# Nanobody Mutations Against Plasmid Stabilization Protein

The target is Plasmid stabilization protein, from Bacteria.

Target sequence: MVRLSRRAEKALLVLDARLQERVKEAIRELAGSPLSGKKLKGQFEGLRSYRLGPLRIVYRFTKDWLEVAFVDYRKDVYR

Starting nanobody, the first template: EVQLVESGGGVVQPGGSLRLSCVASRIDYPLYLMAWYRQTPGNQRDWLATITSSGLTKYADSVKGRFTVSRDNAKNTVYLQMNSLRPEDTALYYCRDDLFDYWGQGTLVTVSS

Structure prediction before any mutation:
Amino acid sequence: MVRLSRRAEKALLVLDARLQERVKEAIRELAGSPLSGKKLKGQFEGLRSYRLGPLRIVYRFTKDWLEVAFVDYRKDVYR
Amino acid sequence: EVQLVESGGGVVQPGGSLRLSCVASRIDYPLYLMAWYRQTPGNQRDWLATITSSGLTKYADSVKGRFTVSRDNAKNTVYLQMNSLRPEDTALYYCRDDLFDYWGQGTLVTVSS
């Protein structure tokens, strides 16, 4: 089961169509393979990051659900 | 799997209005992104509008100002209000669960004099 935060919903809505489709596909894939992202540390401990081109999908999961916390641009790609 | 059923299509004169409904059933999750598309014969489906579970909306330029998407989460229903209809709006109209890629079977809208 997938949960989107309000921040994640808004990000999906405002992305250009090609990136939006890629992110939606990645979310569906992560729901079946939630270990695919890298564990985050520090202030984001307990969350994982999945790299998707210029974007990252930040999420957490339990046995029963995947929660997408946010989607944003990776800062090191756009310096 | 979610089942989506569109309704409200029909024949209307140019300048008229129609309201389409999309009822979702077999839901065990929130409908985070719901969208409307339309298709004419021989063409790909064209995106028209998207609505989030919280009510944020986005529209294609071709329908902005004429079409309004809305939803009633208690009824698991999404609506498309179509105003100032034109003959080029004649199409089969589809509702889509845009996040999980489920489609309804469509409802036909014909705009002719």
């Amino acid at each position: 089961m997938v949960r989107l935060s309000r921040r994640a919903e808004k990000a999906l809505l405002v992305l250009d169509a090609r990136l939006q489709e890629r992110v939606k596909e990645a979310i569906r894939e992560l729901a079946g393979s939630p270990l695919s992202g890298k564990k985050l540390k520090g202030q984001f401990e307990g969350l994982r990051s999945y790299r998707l081109g210029p974007l990252r999908i930040v999420y957490r999961f339990t046995k029963d659900w995947l929660e997408v916390a946010f989607v944003d641009y990776r800062k090191d790609v756009y310096r | 799997e979610v089942q989506l059923v569109e309704s409200g299509g029909g024949v209307v004169q140019p300048g008229g209005s129609l309201r389409l409904s999309c009822v979702a059933s077999r839901i065990d999750y929130p409908l985070y992104l719901m969208a409307w598309y339309r298709q004419t014969p021989g063409n790909q489906r064209d995106w028209l509008a998207t609505i989030t579970s919280s009510g944020l909306t986005k529209y294609a330029d071709s329908v902005k100002g004429r079409f309004t998407v809305s939803r009633d989460n208690a009824k698991n229903t999404v609506y498309l209000q179509m105003n100032s209809l034109r003959p080029e709006d004649t199409a089969l109209y589809y509702c889509r669960d845009d996040l999980f890629d489920y489609w309804g079977q469509g409802t036909l809208v014909t705009v002719s004099s």

Every structure here is a computed model, and every binding outcome is a prediction scored from such models, not a measurement. Residues are numbered sequentially along each chain.

## Trial 1: Y32R, T52Y, S54F

Is the variant carrying Y32R in CDR1 with T52Y and S54F in CDR2 worse at binding than the template?

Prediction: Yes, far worse. In the template, the binder's Tyr32 packs on the target's Arg3, Leu4 and Glu9 and hydrogen-bonds to the backbone of Leu4. Thr52 packs on target Glu9 and Leu13, while Ser54 only grazes Arg6 and Glu9. The variant yields no pose worth trusting. Arg32 would bring positive charge near target Arg3, a possible problem, but the three mutations can't be separated. The template stays.

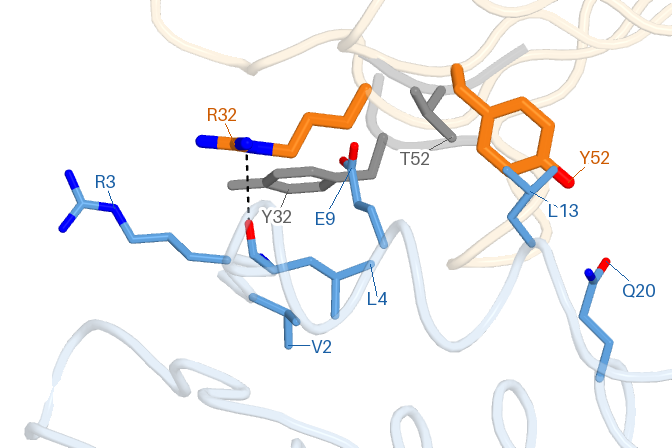
Close-up of Y32R and T52Y, with old side chains gray, new ones orange and target residues blue, including Leu4, Glu9 and Leu13. These views use one predicted model apiece and draw its polar contacts as dashes; the description keeps to bonds found in a majority of the models.

## Trial 2: K58M, L99Q

Are K58M in CDR2 and L99Q in CDR3 likely to make the binder stickier toward the target?

Prediction: No, likely much less sticky. The template's Lys58 packs on target Leu13 and hydrogen-bonds to its backbone. Leu99 packs on target Leu4 and Lys24, and its own backbone hydrogen-bonds to Arg28. With both changed, the model can't place the binder reliably. Polar Gln is probably a poor replacement for Leu beside target Leu4, though K58M may share the blame. The template is unchanged.

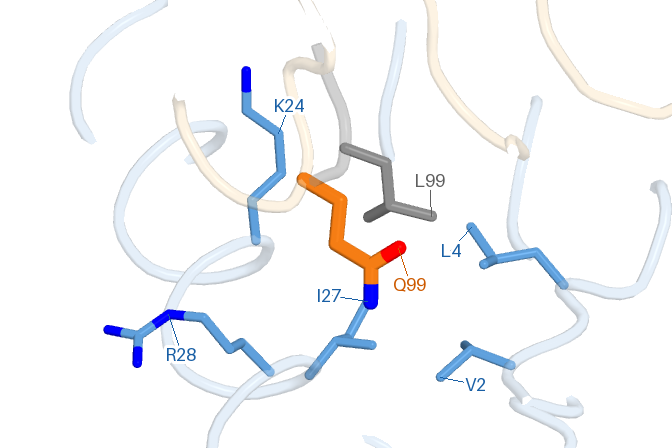
Close-up of L99Q near target Val2, Leu4, Lys24, Ile27 and Arg28.

## Trial 3: Y29N, L33F, T50R

Classify the effect of Y29N and L33F in CDR1, together with T50R in CDR2, on interface affinity: enhancing, neutral or detrimental?

Prediction: Detrimental, by a large margin. Before the change, the binder's Tyr29 packs on target Met1, Leu33 on Leu12 and Thr50 on Leu13. Afterward, no dependable interface remains to inspect. One plausible factor is Arg50, which puts a charge where the template meets a greasy leucine, but the trial doesn't isolate it. The template carries on as before.

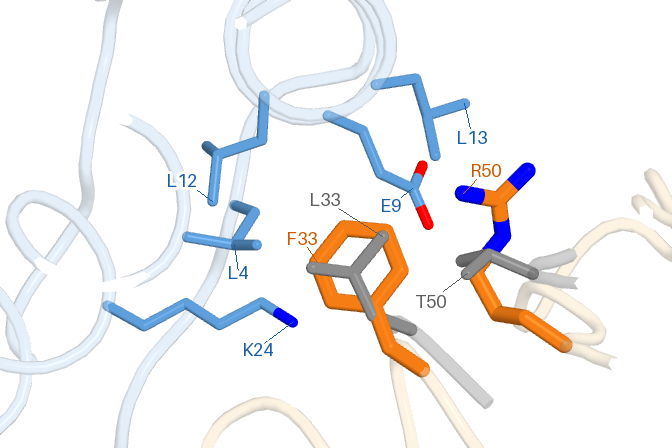
Close-up of L33F and T50R near target Leu4, Glu9, Leu12, Leu13 and Lys24.

## Trial 4: S54R, K58L

Does the variant with S54R and K58L, both in CDR2, represent an improvement in binding to the target?

Prediction: No, a large regression. Ser54 has only slight contact with target Arg6 and Glu9, whereas Lys58 packs on Leu13 and hydrogen-bonds to its backbone. The variant's modelled position is too uncertain to read. Leu58 can't make the side-chain hydrogen bond that Lys58 makes, which may contribute; the role of Arg54 remains open. The template is kept.

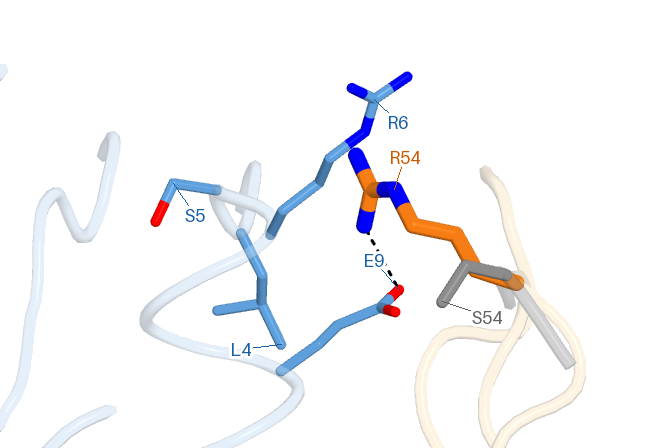
Close-up of S54R near target Leu4, Ser5, Arg6 and Glu9.

## Trial 5: K58M

Is the K58M variant, a single CDR2 mutation, worse at binding than the template?

Prediction: Yes, worse. Met58 still packs on target Leu13 and adds Val14, and the binder's Leu99 picks up Ile27. What disappears is the hydrogen bond from Lys58 to the backbone of Leu13. Because this mutation stands alone, the drop belongs to it. The likely reason is that Met keeps the greasy contact but lacks the charged, hydrogen-bonding end of Lys. Lys58 stays in the template.

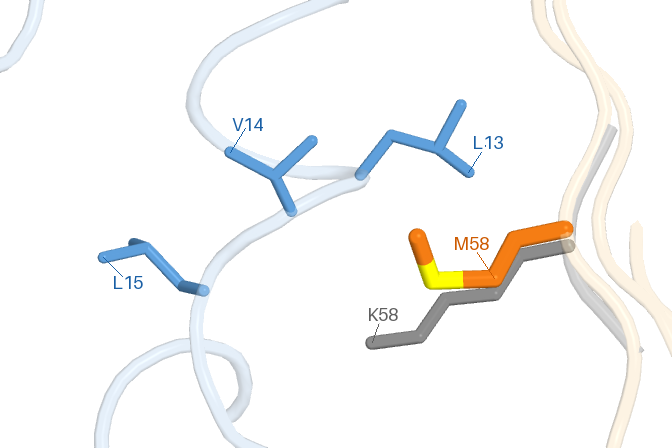
Close-up of K58M near target Leu13, Val14 and Leu15.

## Trial 6: Y32R, S53T, F100I

Are Y32R in CDR1, S53T in CDR2 and F100I in CDR3 likely to make the binder stickier toward the target?

Prediction: No, likely about the same. Arg32 gives up Tyr32's contacts with target Arg3, Leu4 and Glu9 and just brushes Met1 and Val2. Ile100 loses Phe100's packing on Val2 and keeps only a light touch on Arg28. Meanwhile, Thr53 retains the side-chain hydrogen bond to Glu9 and adds one from its backbone, and the binder's Thr52 and Ser54 also hydrogen-bond to Glu9. These gains may offset the losses, but no single mutation can be scored. The template isn't replaced.

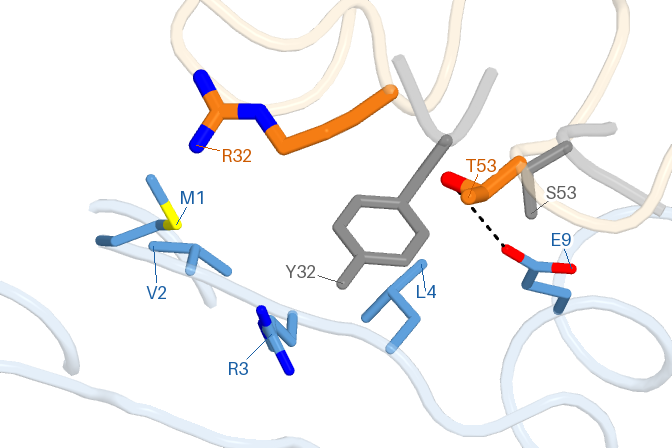
Close-up of Y32R and S53T near target Met1, Val2, Arg3, Leu4 and Glu9.

## Trial 7: Y32D

Classify the effect of Y32D, a single CDR1 mutation, on interface affinity: enhancing, neutral or detrimental?

Prediction: Enhancing. Asp32 still packs on target Leu4 and Glu9 but loses Arg3 and the hydrogen bond to Leu4's backbone. It also sits near Glu9, which carries the same negative charge. Elsewhere, the binder's Thr52 gains a hydrogen bond to Glu9, Ser54 gains a backbone hydrogen bond to Arg6, and Leu33 shifts from Leu12 to Lys24. The direct contacts at position 32 don't explain the gain; the changes around it may help. Asp32 enters the template.

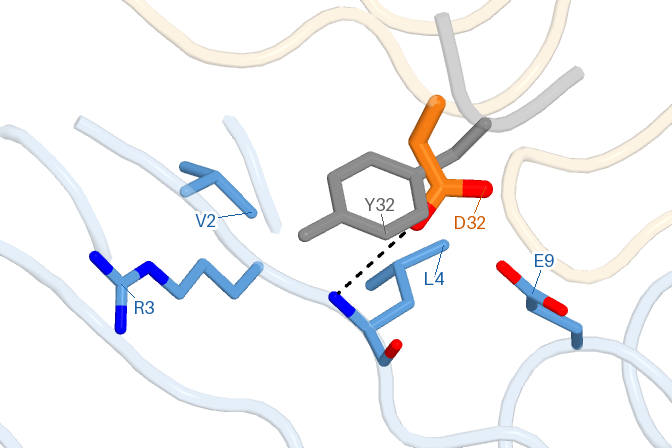
Close-up of Y32D near target Val2, Arg3, Leu4 and Glu9.

## Trial 8: D32Y, L33I, L99I

Does the variant with D32Y and L33I in CDR1 and L99I in CDR3 represent an improvement in binding to the target?

Prediction: No, a large regression. In the current template, Asp32 packs on target Leu4 and Glu9, Leu33 on Leu4 and Lys24, and Leu99 on Val2, Lys24 and Ile27. The new combination has no reliably modelled interface. Leu and Ile are similar in size and greasiness, so simple chemistry offers no clear reason, and the trial can't single out a culprit. Asp32, Leu33 and Leu99 all remain.

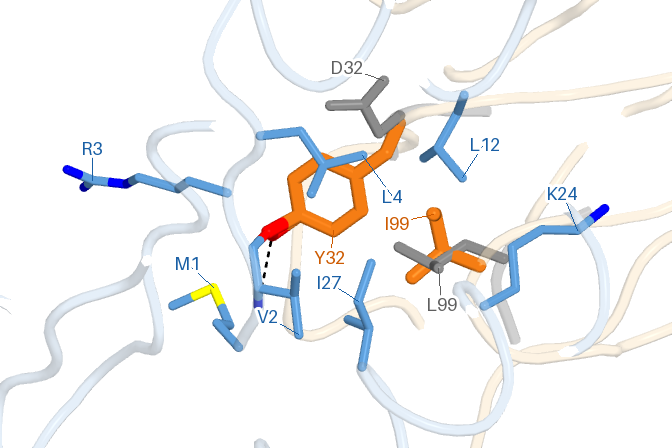
Close-up of L99I and D32Y, with target residues including Val2, Leu4, Lys24 and Ile27.

## Trial 9: D32Y, S54R

Is the variant with D32Y in CDR1 and S54R in CDR2 worse at binding than the template?

Prediction: Yes, far worse. Tyr32 regains packing on target Arg3, Leu4 and Glu9, along with the hydrogen bond to Leu4's backbone. Arg54 forms a salt bridge with Glu9 but crowds its positive charge against Arg6, replacing Ser54's hydrogen bonds to both residues. The binder's Leu56 also loses its packing on Arg6 and Glu9. Repulsion between Arg54 and Arg6 may matter, though two mutations changed together. The template keeps Asp32 and Ser54.

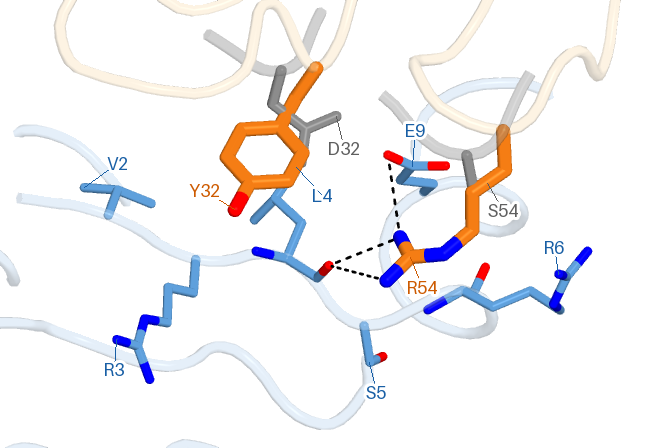
Close-up of D32Y and S54R near target residues including Arg3, Leu4, Arg6 and Glu9.

## Trial 10: Y29M, P30L, D32H

Are Y29M, P30L and D32H, all in CDR1, likely to make the binder stickier toward the target?

Prediction: No, likely less sticky. His32 hydrogen-bonds to target Glu9 and to the backbones of Val2 and Leu4, and Leu30 newly packs on Arg3 and Trp65. Against that, Met29 loses Tyr29's steady hold on Met1, Ser54 loses its side-chain hydrogen bond to Arg6, and Leu56 lets go of Glu9. Losing the aromatic ring at position 29 may count, but the trio doesn't reveal each share. The template stands.

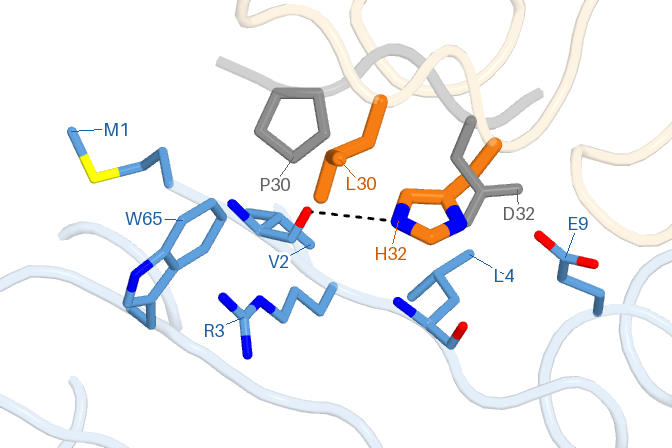
Close-up of D32H and P30L, with target residues including Arg3, Leu4, Glu9 and Trp65.

## Trial 11: T52N, S54R

Classify the effect of T52N and S54R, both in CDR2, on interface affinity: enhancing, neutral or detrimental?

Prediction: Detrimental, by a large margin. Thr52 packs on target Glu9 and Leu13 and hydrogen-bonds to Glu9; Ser54 hydrogen-bonds to Arg6 and Glu9. Neither replacement has a contact pattern that can be read with confidence. Arg54 again risks placing like charge near target Arg6, while Asn52 is more polar than Thr beside Leu13. Either could contribute. Both original residues remain.

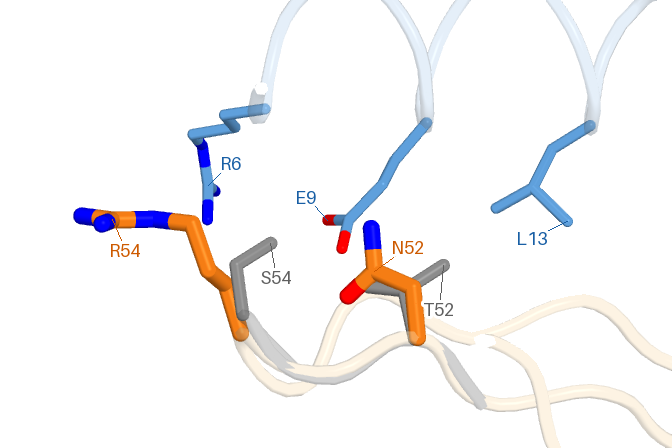
Close-up of T52N and S54R near target Arg6, Glu9 and Leu13, with the variant laid onto the earlier design's pose.

## Trial 12: D28W, T57W, K58Y

Does the variant with D28W in CDR1 and T57W and K58Y in CDR2 represent an improvement in binding to the target?

Prediction: No, a large regression. Trp28 merely skims target Trp65, and Trp57 finds no lasting partner. Tyr58 loses both the packing on Leu13 and the hydrogen bond to its backbone. The binder's Thr50 also leaves Leu13, although Tyr29 gains Trp65 and Leu33 gains Leu12. Added aromatic bulk evidently doesn't guarantee contact here, and the lost Lys58 interactions probably hurt. The three effects remain entangled, and the template holds.

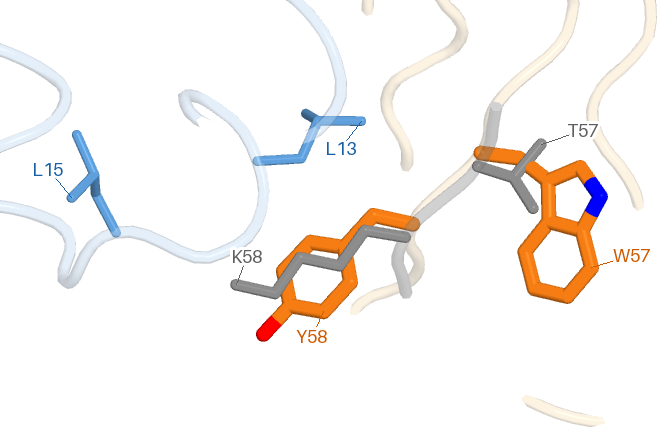
Close-up of K58Y and T57W near target Leu13 and Leu15.

## Trial 13: L99F

Is the L99F variant, a single CDR3 mutation, worse at binding than the template?

Prediction: Yes, far worse. Leu99 packs on target Val2, Lys24 and Ile27, while its backbone hydrogen-bonds to Arg28. Phe99 leaves the model without a convincing placement for the binder. Since nothing else changes, the loss traces to this mutation. Phe is greasy like Leu but larger, so its bulk may be the difficulty. Leu99 stays.

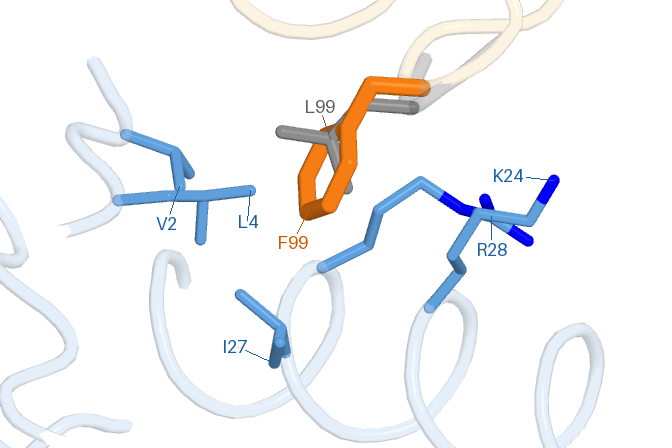
Close-up of L99F near target Val2, Leu4, Lys24, Ile27 and Arg28.

## Trial 14: D32Y, T52I, S54D

Are D32Y in CDR1 and T52I and S54D in CDR2 likely to make the binder stickier toward the target?

Prediction: Yes, likely stickier. Tyr32 recovers its packing on target Arg3, Leu4 and Glu9 and its hydrogen bond to Leu4's backbone. Ile52 gives up Thr52's hydrogen bond to Glu9 but packs on Glu9, Lys10 and Leu13. Asp54 loses Ser54's hydrogen bonds and barely reaches Lys10, while the binder's Lys58 adds a hydrogen bond to Leu15's backbone. Greasy Ile52 plausibly suits Leu13, but credit can't be divided among the three. All three enter the template.

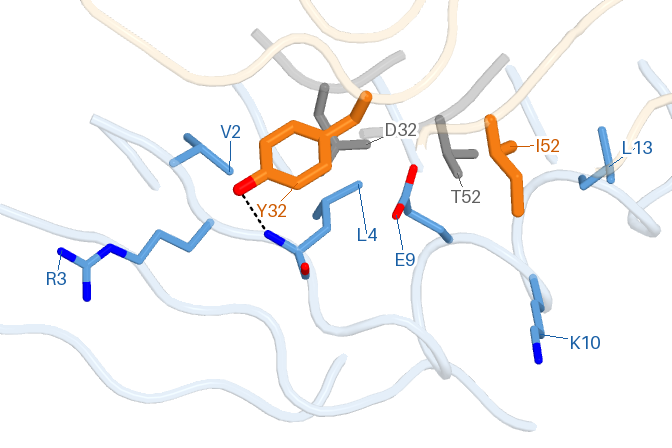
Close-up of D32Y and T52I, with target residues including Leu4, Glu9, Lys10 and Leu13.

## Trial 15: L99F

Classify the effect of L99F, now tested alone in the updated template, on interface affinity: enhancing, neutral or detrimental?

Prediction: Detrimental. Leu99 packs on target Leu4 and Ile27; Phe99 reaches Val2, Leu4, Leu12, Lys24 and Ile27. The backbone hydrogen bond to Arg28 survives, and the binder's Asp98 gains one to Lys24. More contacts therefore accompany a weaker prediction, and the contacts don't explain why. Phe's extra size may carry a cost they don't show. The template retains Leu99.

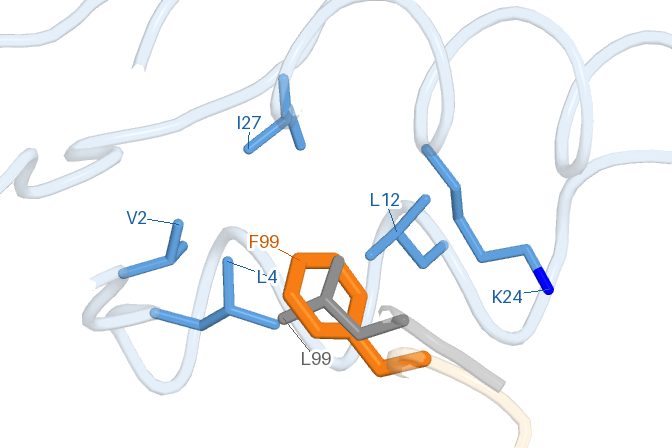
Close-up of L99F near target Val2, Leu4, Leu12, Lys24 and Ile27.

## Trial 16: L99I, F100V

Does the variant with L99I and F100V, both in CDR3, represent an improvement in binding to the target?

Prediction: Yes, an improvement. Ile99 packs on target Val2 and Leu4 and keeps its backbone hydrogen bond to Arg28. Val100 gives up Phe100's packing on Val2 and only skirts Arg28. Nearby, the binder's Asp98 now packs on Lys24 and makes a backbone hydrogen bond to Arg28, while Leu33 gains Glu9. Smaller greasy side chains may allow this rearrangement, though the pair can't be split. Ile99 and Val100 join the template.

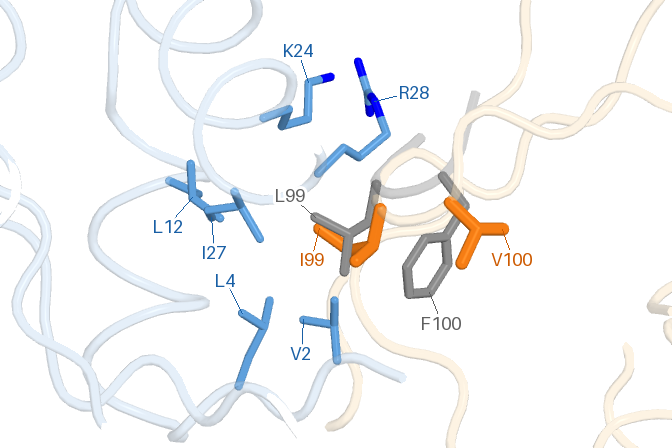
Close-up of L99I and F100V, with target residues including Val2, Leu4, Lys24 and Arg28.

## Trial 17: D98S

Is the D98S variant, a single CDR3 mutation, worse at binding than the template?

Prediction: No, they're comparable. Asp98 forms a salt bridge with target Lys24. Ser98 has no charge to do so, yet it hydrogen-bonds to Lys24 and keeps the backbone hydrogen bond to Arg28. The binder's Ile99 gains packing on Lys24, while Asp54 loses a salt bridge with Arg6. The retained hydrogen bonds may be enough to hold the prediction level. With no gain, Asp98 remains in the template.

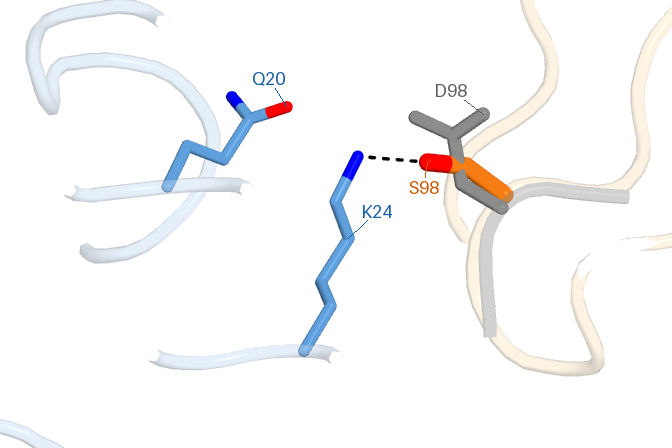
Close-up of D98S near target Gln20 and Lys24.

## Trial 18: R96G

Is R96G, a single CDR3 mutation, likely to make the binder stickier toward the target?

Prediction: No, likely much less sticky. Arg96 forms a salt bridge with target Glu21, despite lying near the like-charged Lys24 and Arg28. Gly96 has no side chain to replace it and makes no stable contact. The binder's Asp98 is also left close to Glu21, negative beside negative. Losing the favorable charge pair is the likeliest reason for the large drop. Arg96 stays.

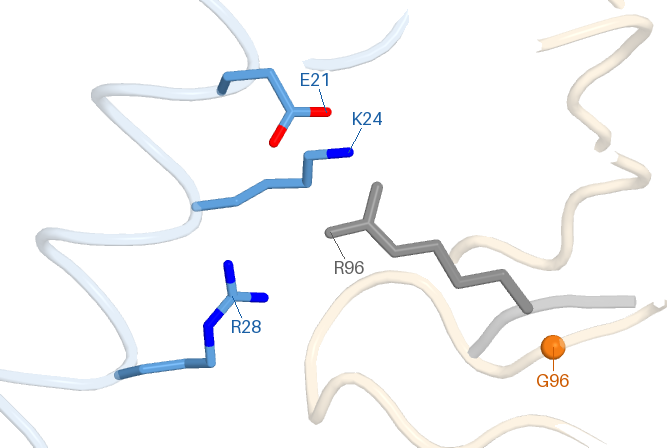
Close-up of R96G near target Glu21, Lys24 and Arg28.

## Trial 19: I52L, R96F

Classify the effect of I52L in CDR2 and R96F in CDR3 on interface affinity: enhancing, neutral or detrimental?

Prediction: Detrimental, by a large margin. Ile52 packs on target Glu9, Lys10 and Leu13, and Arg96 pairs with Glu21. The altered binder has no well-defined modelled interface. Phe96 can't form a salt bridge with Glu21, a probable handicap, but the effect of Leu52 is hidden by the pairing. Ile52 and Arg96 are retained.

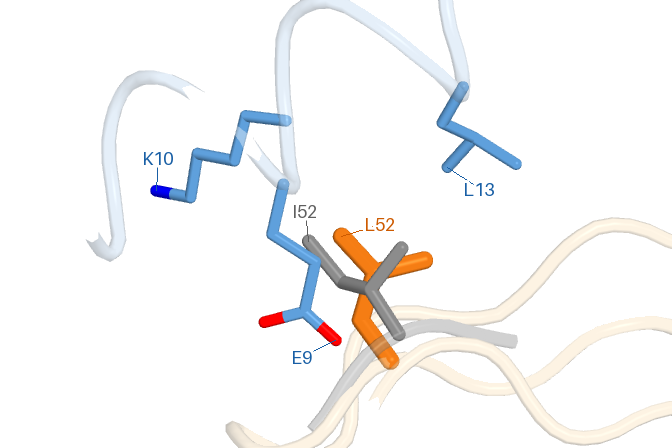
Close-up of I52L near target Glu9, Lys10 and Leu13.

## The best design

The best-ranked design is the template set in trial 16. Compared with the starting nanobody, it carries T52I, S54D, L99I and F100V, with Tyr back at position 32. It is predicted to bind far better than the start.

Final sequence: EVQLVESGGGVVQPGGSLRLSCVASRIDYPLYLMAWYRQTPGNQRDWLATIISDGLTKYADSVKGRFTVSRDNAKNTVYLQMNSLRPEDTALYYCRDDIVDYWGQGTLVTVSS

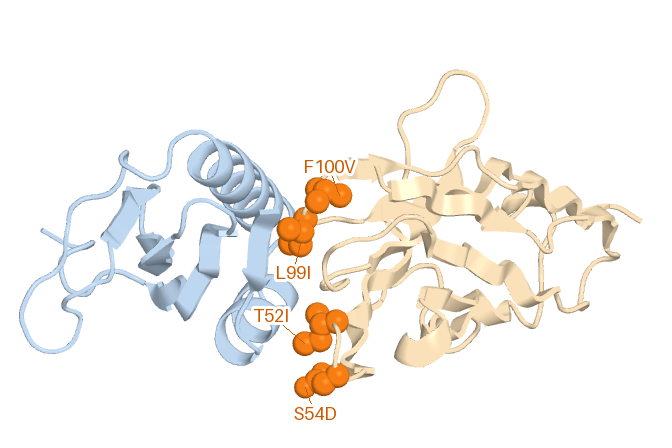
The whole final complex, with the target pale blue, the binder pale orange and side chains that differ from the start shown as orange spheres.

## What this target wants from a binder

The predictions favor a mix of greasy contacts and well-placed charges. In CDR3, they favor keeping Arg96 opposite target Glu21: removing its side chain alone costs a great deal. Position 99 favors a medium-sized greasy residue near Val2 and Leu4. Leu works and Ile appears in the best design, although Ile also appears in a failed combination. Phe is predicted to be worse both times it is tested alone. Position 98 is more forgiving, since Ser matches Asp.

In CDR2, Lys58 is worth keeping for its packing on Leu13 and its hydrogen bonds to the target's backbone. Met alone weakens the prediction, and every combination that replaces this Lys fares worse. Ile52 suits the patch around Leu13, but its benefit is seen only alongside other mutations. At position 54, Asp forms a salt bridge with target Arg6 in the final model. Arg there appears only in variants that rank far worse, always with another mutation, so avoiding it is sensible but not proven.

In CDR1, position 32 depends on context. Asp helps the starting design, yet Tyr returns in the best one, contacting Arg3, Leu4 and Glu9. Tyr29 on Met1 and Leu33 near Leu12 are sound defaults, as their replacements fail only in combinations.

Overall, the predictions favor avoiding lost charge pairs, like charges pressed together and oversized side chains at position 99. They also caution against counting contacts: a residue can touch more of the target and still be predicted to bind less well.